# Designing a minibinder against a RelE/ParE family toxin

How can a small helical protein grip a surface where charged side chains lie among nonpolar ones? Covering nonpolar groups is generally favorable, but burying a charge without a partner is costly, and every side chain must fit the space available. Here that surface is formed by helices, strands and a loop of a type II toxin-antitoxin system RelE/ParE family toxin from Myxococcota.

Target sequence: MKTIEFAPAARAELDAAADRYEMERPGRGARFYAAVERTVKMIVQFPAVGPLFPGIRADLGVRRRIVRGFPFVVGYRVIAETIRIEAVAHMHRRPGYWRSRVR

Starting binder, 78 residues: EETIDLEHFAFEAFARAFKLFISAIRSGTLTKSERKRYMSEFKSAARKLMRRAFNGDDDDDEERRKYLAKILRELREL

The predicted pose of the binder on its target:
């Protein structure tokens, strides 16, 4: 079974978005955590199915999956037996803001 | 090491989501229907984690099972 590693900035993005959703409507942050968990589960099961992340060099192998029910994507890549989560990013943000995480 | 397996991630996501849910209940901002629905969802998620994720005999798995059992008990009392 593949292991998961969150880049520290990606973990911070996850927690901040969940907190923001919870401030907007109680219970929504909890739903966001659950949706991200389902997305990560799908990534572990089918790591090659997510399309390459637009705006990131293709040879870095960074892929994305949409977080269903929320305007977020999970940016990830496969490094050996690890799924590294590089970003939990709002769809309207350019990928360039986190590009340095994947050199 | 910074790596975790999927089961550990699922447990941590559940725990953080539950903390947010309890805060929402205590603040009194959820409708009765929302509270009932979320309680059902958390009970289901906790039971699923207990059945699938933490059936080993090491101390970490036992501790996580005890936490999930505590959560199920707390949900009955809300």
């Amino acid at each position: 079974m593949k292991t998961i590693e969150f880049a520290p900035a990606a973990r911070a993005e996850l927690d901040a978005a969940a907190d923001r959703y919870e401030m907007e409507r109680p219970g929504r942050g909890a739903r966001f955590y659950a949706a991200v968990e389902r997305t990560v589960k799908m990534i572990v099961q089918f790591p090659a199915v997510g399309p390459l992340f637009p705006g990131i060099r293709a040879d870095l192998g960074v892929r994305r999956r949409i977080v269903r029910g929320f305007p977020f994507v999970v940016g990830y890549r496969v490094i050996a037996e690890t799924i590294r989560i590089e970003a939990v990013a709002h769809m309207h943000r350019r990928p360039g803001y986190w590009r340095s995480r994947v050199r | 090491e910074e790596t975790i397996d999927l089961e550990h991630f699922a447990f941590e996501a559940f725990a953080r989501a539950f903390k947010l849910f309890i805060s929402a209940i205590r603040s009194g901002t959820l409708t009765k229907s929302e509270r009932k629905r979320y309680m059902s969802e958390f009970k289901s998620a906790a039971r699923k984690l207990m059945r699938r994720a933490f059936n080993g005999d090491d101390d970490d798995d036992e501790e996580r099972r005890k936490y999930l059992a505590k959560i199920l008990r707390e949900l009955r009392e809300l």

Every structure, and every gain, loss or tie in binding, is computed rather than measured. Each trial is made from and compared with the parent, the best design so far.

## Trial 1

Q: I'm deciding whether to order R16K. Should it bind better or worse than the parent?

A: Better, by prediction. In the binder's first helix, lysine does what arginine did: it forms a salt bridge with target Asp15, lies against Tyr33 and sits near the like-charged Arg11. These contacts leave the gain unexplained. R16K is carried forward.

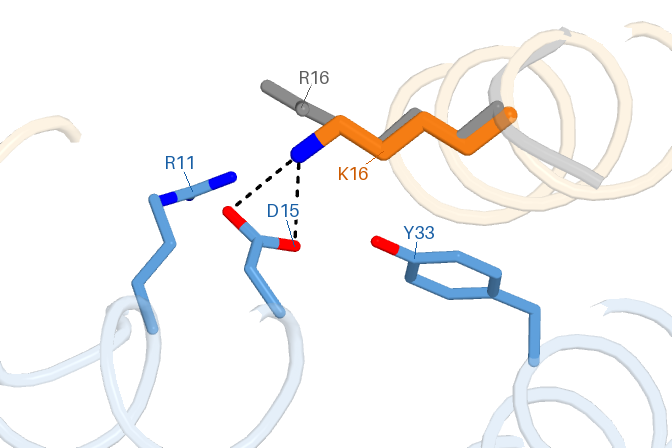
R16K with target Arg11, Asp15 and Tyr33; in the close-ups, the old side chain is gray, the new one orange and target residues blue. Throughout, dashed lines are the polar contacts of just the one model drawn; the discussion ignores those that don't recur across predictions.

## Trial 2

Q: What is the expected binding outcome of E1S/L20F?

A: Probably improved binding. At the binder's N-terminus, serine replaces a likely repulsion from target Glu5 with a hydrogen bond. In the first helix, Phe20 keeps leucine's contacts with target Glu22, Gly29, Ala30 and Tyr33, and its broader ring also reaches Ala18 and Asp19. Either substitution could explain the gain, and both join the parent.

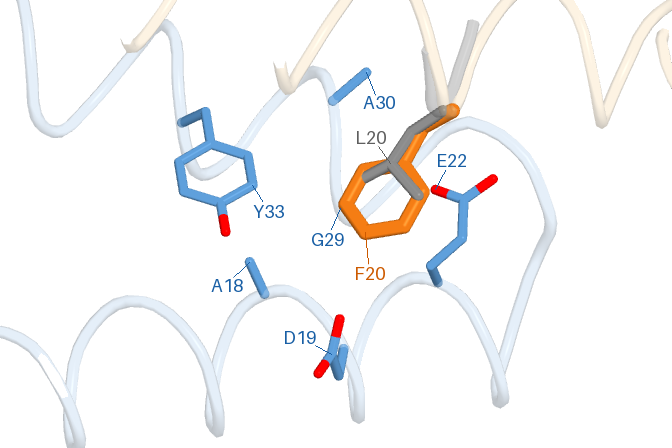
L20F with target Ala18, Asp19, Glu22, Gly29, Ala30 and Tyr33.

## Trial 3

Q: Is T3W/A17Y/F20N going to bind the target worse?

A: Yes, far worse in the prediction, with no reliable placement on the target. In the parent, binder Thr3 grazes the target's first strand, Ala17 meets target Ala30, and Phe20 covers a broad patch. Crowding by the new rings or loss of that coverage could be responsible.

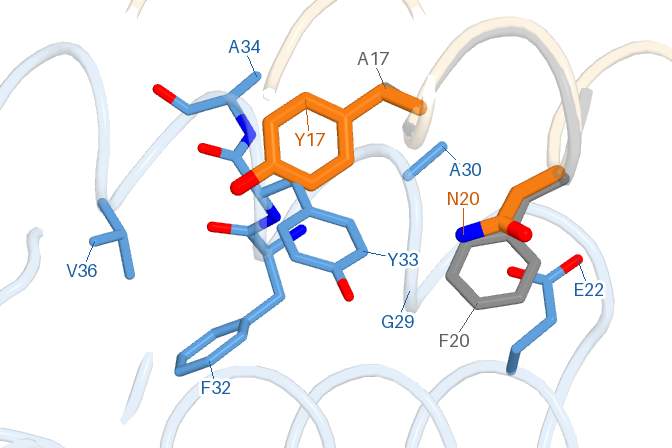
A17Y/F20N laid onto the parent's pose, near target Glu22, Gly29, Ala30 and Tyr33.

## Trial 4

Q: Tell me whether A10Y/L30I gains or loses affinity.

A: It loses a great deal of predicted affinity, and its pose is uncertain. The parent's Ala10, in the first helix, rests against target Glu37, while its loop residue Leu30 touches target Pro26. Tyrosine may not fit where a methyl group sat, though isoleucine's different branching could also matter.

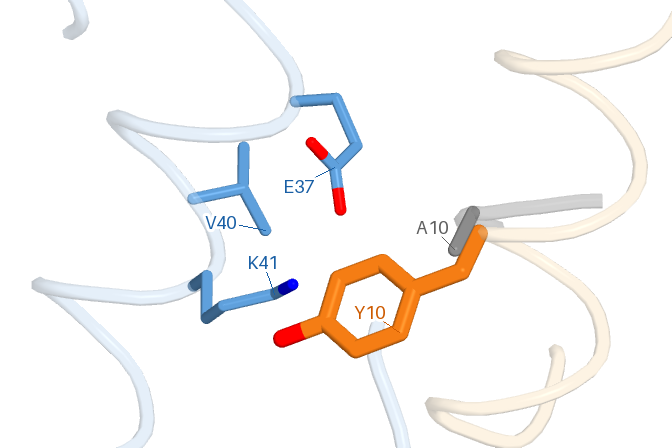
A10Y with target Glu37, Val40 and Lys41.

## Trial 5

Q: Before I order E12Y/F20E/Y38F, should it bind better or worse?

A: Much worse, by prediction, and no dependable pose emerges. Binder Glu12 gives up the charge that pairs with target Arg11, and position 20 brings an acid toward target Asp19 and Glu22. Either could hurt. Binder Tyr38, beside target Gly27 and Arg31, also loses its hydroxyl, and the effects cannot be separated here.

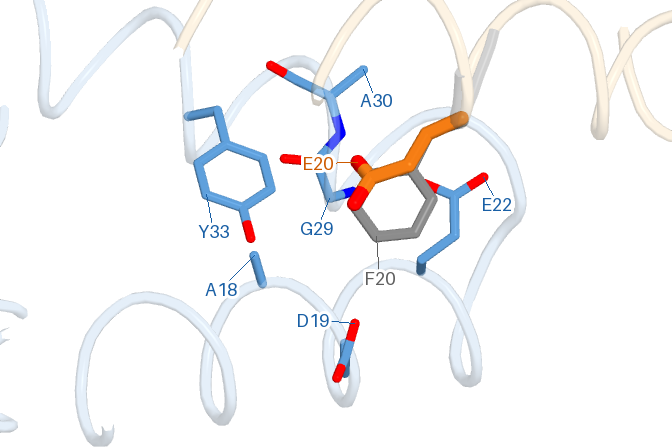
F20E laid onto the parent's pose, near target Ala18, Asp19, Glu22 and Tyr33.

## Trial 6

Q: What binding outcome is expected for F9L?

A: Probably greatly diminished binding, with no trustworthy pose. The parent's Phe9 extends from the first helix to target Phe6, Val40 and Glu37. Leucine is also nonpolar, so the loss suggests that this spot needs the size or flat shape of an aromatic ring.

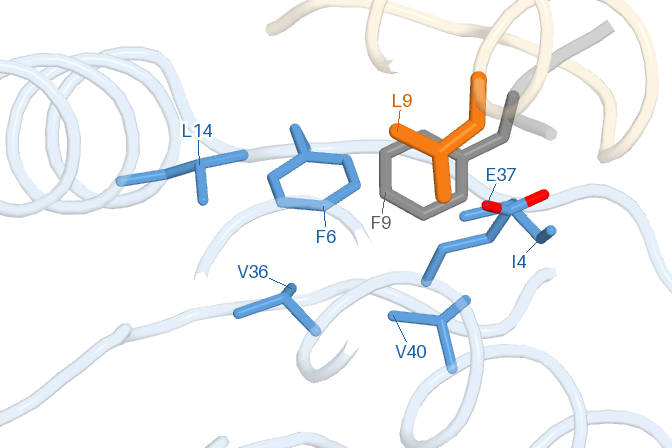
F9L with target Ile4, Phe6, Leu14, Val36, Glu37 and Val40.

## Trial 7

Q: Is K16L predicted to bind worse?

A: Yes, far worse, and the model cannot settle on a bound arrangement. Leucine could in principle lie against target Tyr33 as binder Lys16 does, but it cannot form the salt bridge with target Asp15. A branched, nonpolar group probably suits that acidic neighborhood poorly.

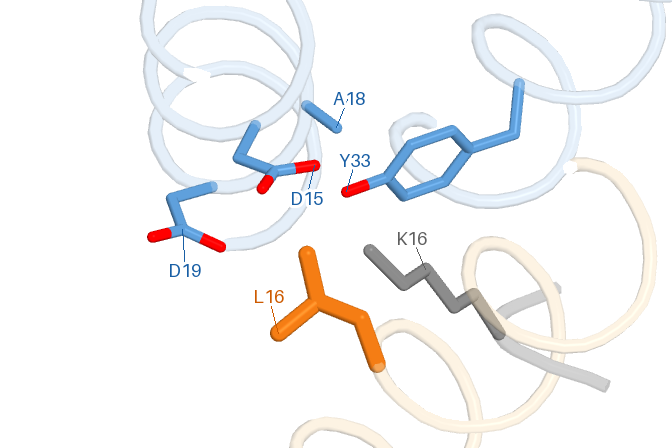
K16L with target Asp15, Ala18, Asp19 and Tyr33.

## Trial 8

Q: Does F20Y gain or lose affinity?

A: Neither; predicted affinity is about unchanged. The added hydroxyl hydrogen-bonds to target Asp19 and the backbone of Ala18 and Asp19, and binder Phe9 gains contacts. However, the ring leaves target Tyr33, and binder Ala24 and Thr29 leave target Pro26. These shifts may cancel, and the parent keeps Phe20.

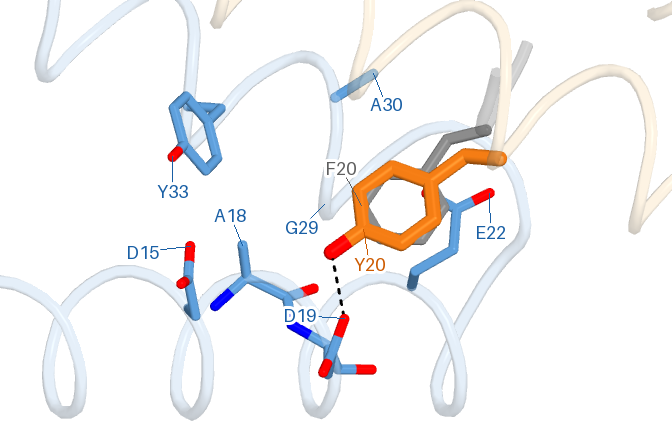
F20Y with target Ala18, Asp19, Glu22, Gly29, Ala30 and Tyr33.

## Trial 9

Q: I'm considering T3Y. Should it bind better or worse than the parent?

A: Worse, according to the prediction. Thr3, in the binder's N-terminal loop, only brushes the target's strands, whereas tyrosine settles against target Glu5 and Thr82. The added contact brings no benefit, and the structure shows no clear cause for the drop.

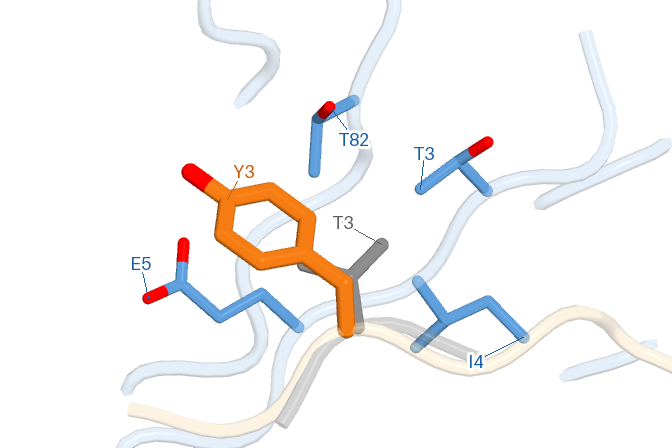
T3Y with target Thr3, Ile4, Glu5 and Thr82.

## Trial 10

Q: What is the expected outcome of F9V/A10K/L30A?

A: Probably far weaker binding, without a credible pose. Valine removes the ring that meets target Phe6 and Val40, and alanine shortens the side chain touching target Pro26. Lysine might pair with target Glu37, but does not rescue the variant. Given trial 6, losing binder Phe9 may be enough, though that is not isolated here.

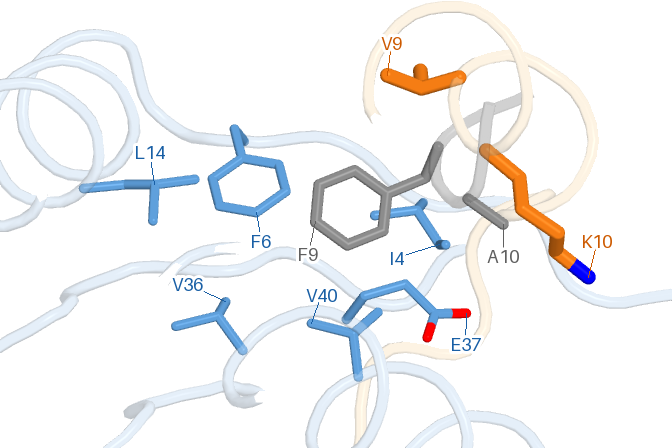
F9V/A10K laid onto the parent's pose, near target Phe6, Leu14, Glu37 and Val40.

## Trial 11

Q: Will E2D/A13Y/E41M bind the target worse?

A: Yes, much worse in the model, which finds no convincing pose. In the parent, Glu2 skims the target's first strand, Ala13 faces target Glu37, and Glu41 in the second helix forms a salt bridge with target Arg31. An oversized ring at position 13 and the loss of that charge pair are both plausible causes.

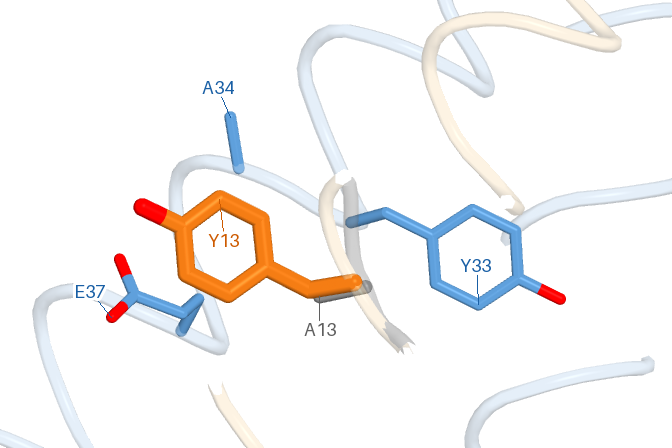
A13Y laid onto the parent's pose, near target Tyr33, Ala34 and Glu37.

## Trial 12

Q: Tell me whether A24F gains or loses affinity.

A: It loses predicted affinity by a large margin. Binder Ala24, late in the first helix, touches target Pro26. Phenylalanine keeps that contact and adds Gly27, while binder Thr29 loses Pro26. The ring may disturb the fit around this target loop, but the contacts hardly explain so large a drop.

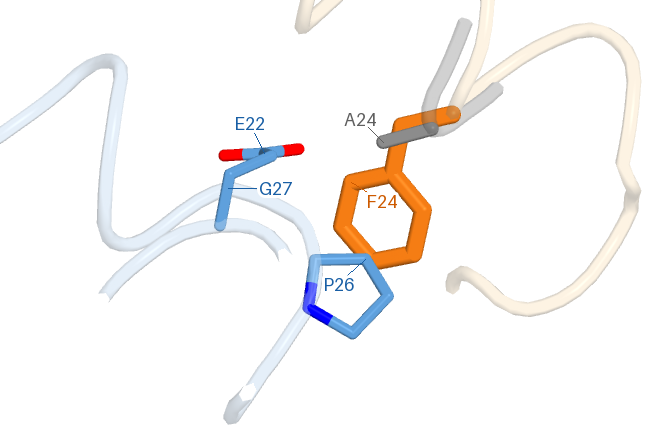
A24F with target Glu22, Pro26 and Gly27.

## Trial 13

Q: If I order A24R, should I expect better or worse binding?

A: Far worse, by prediction, with no well-defined pose. Arginine might pair with target Glu22, but it also brings a long, charged chain toward the loop carrying target Arg25, Pro26 and Arg28. Repulsion or poor fit may be the cause.

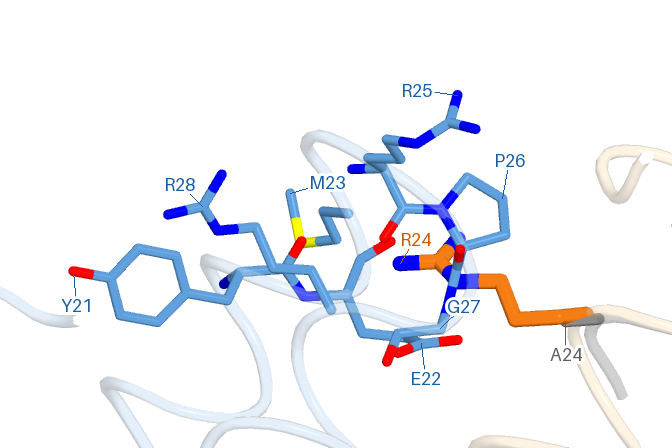
A24R laid onto the parent's pose, near target Glu22, Arg25, Pro26 and Arg28.

## Trial 14

Q: What is expected of E34Q?

A: Probably diminished binding. Glu34, in the binder's second helix, forms a salt bridge with target Arg25. Glutamine is similar in size but neutral, and only grazes target Arg25 and Pro26; binder Ala24 also loses Pro26. The charge apparently helps hold this end of the interface.

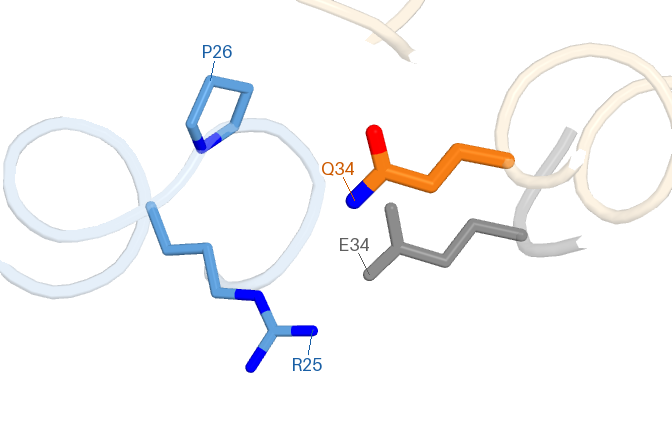
E34Q with target Arg25 and Pro26.

## Trial 15

Q: Is Y38F going to bind worse?

A: No, about equally in the prediction. Either ring reaches from the binder's second helix to target Gly27 and Arg31, so the hydroxyl seems dispensable. This also makes Y38F an unlikely cause of the loss in trial 5. The parent stays as it is.

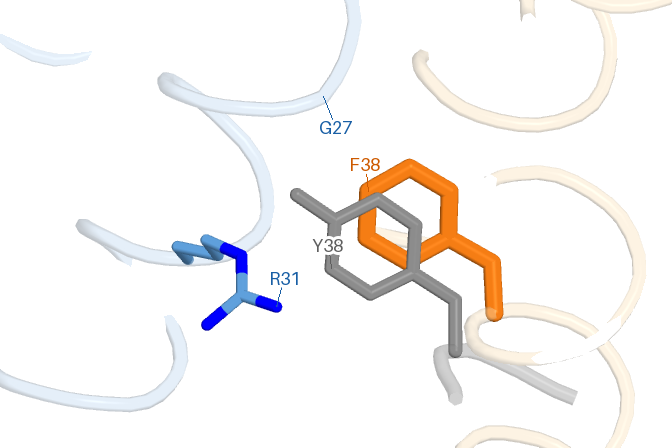
Y38F with target Gly27 and Arg31.

## Trial 16

Q: Does D5T/A13L gain or lose affinity?

A: It gains predicted affinity. Binder position 5 makes only glancing contact with target Ile4, before and after. Leu13 keeps alanine's contact with target Glu37 and extends to Tyr33, while binder Phe9 loses Glu37. Better filling at position 13 is a reasonable explanation, although D5T may contribute. Both are carried forward.

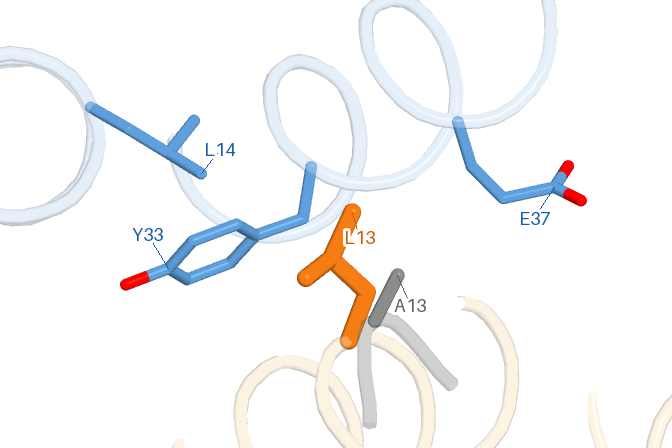
A13L with target Leu14, Tyr33 and Glu37.

## Trial 17

Q: I'm weighing an order of A24H/Y38F/M39K. Should it bind better or worse?

A: Better, by prediction. Binder His24 retains the contact with target Pro26 and adds a hydrogen bond to Glu22. Phe38 keeps target Gly27 and trades Arg31 for Pro26, while position 39 has no lasting target contact as either residue. A compact, polar ring may fit position 24 where phenylalanine and arginine do not, but its effect is not isolated. All three substitutions join the parent.

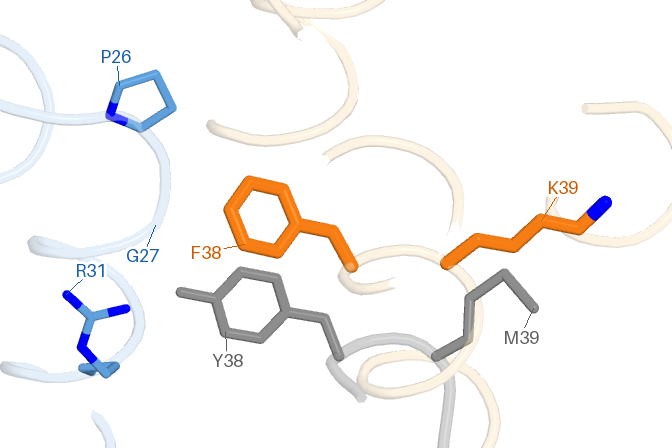
Y38F/M39K with target Pro26, Gly27 and Arg31.

## Trial 18

Q: What is the expected binding outcome of S1W?

A: Probably weaker binding. Binder Ser1 touches target Glu5 and hydrogen-bonds to the backbone of Phe6. Tryptophan loses that bond but spreads over target Glu5, Phe6, Ala7, Arg84 and Glu86, while binder Glu2 gains a backbone bond to target Phe6 and a salt bridge with Arg11. The contacts do not explain the loss, though covering charged groups may carry a cost.

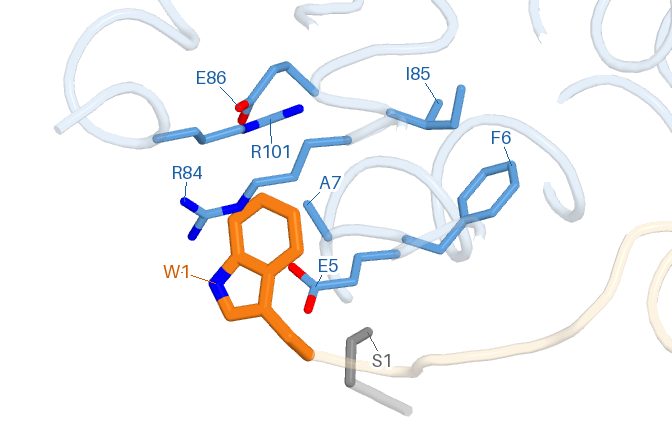
S1W with target Glu5, Phe6, Ala7, Arg84 and Glu86.

## Trial 19

Q: Will K16A/H24L/F38E bind the target worse?

A: Yes, it is predicted to bind worse. Binder Ala16 still touches target Tyr33 but loses the Asp15 salt bridge, and Leu24 keeps target Pro26 but loses the Glu22 hydrogen bond. Glu38 trades contact with target Pro26 and Gly27 for a salt bridge with Arg31, which apparently cannot offset the combined losses. The pose survives, so the lost charge alone may not explain K16L's larger drop.

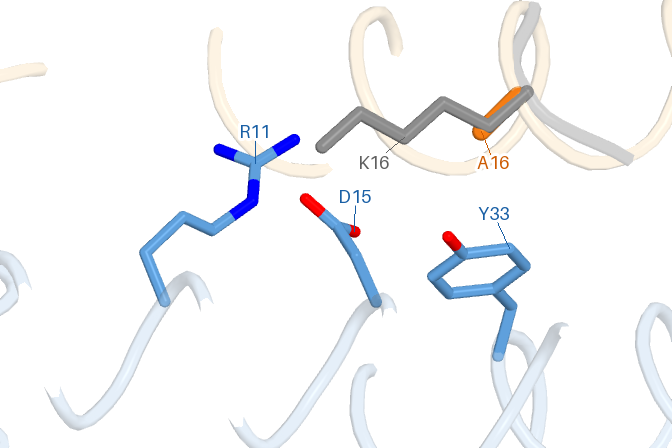
K16A with target Arg11, Asp15 and Tyr33.

## What this target wants from a binder

The best design comes from trial 17 and carries E1S/D5T/A13L/R16K/L20F/A24H/Y38F/M39K. It is predicted to bind far better than the starting binder, with a confidently modelled interface.

Final sequence: SETITLEHFAFELFAKAFKFFISHIRSGTLTKSERKRFKSEFKSAARKLMRRAFNGDDDDDEERRKYLAKILRELREL

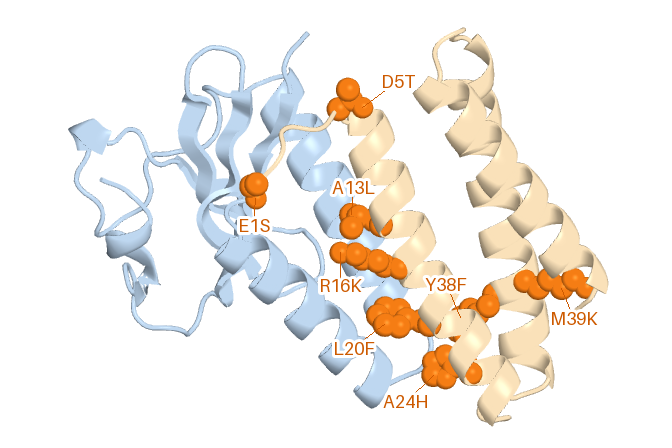
The final complex, with the target pale blue, the binder pale orange and side chains that differ from the start as orange spheres.

The binder's first helix carries most of the interface, flanked by a backbone hydrogen bond between binder Ile4 and target Ile4 and by contacts with the target's Pro26 loop. The predictions favor phenylalanine at binder position 9, against target Phe6, Leu14 and Val40, and phenylalanine or tyrosine at 20, near target Ala18 and Gly29. They favor lysine at 16, paired with target Asp15, and an acid at 34, which meets target Arg25 in earlier designs although that bridge is not seen in the final one. Either phenylalanine or tyrosine serves at 38.

Other preferences rest on combined substitutions and are less certain: serine at binder position 1, leucine at 13 against target Tyr33, histidine at 24 beside target Glu22, and keeping Ala10, Glu12 and Ala17.

The predictions argue against large rings at binder positions 1 and 3, leucine at 9 or 16, and phenylalanine or arginine at 24. On this surface, they favor side chains matched in shape and charge over those that simply touch more of the target.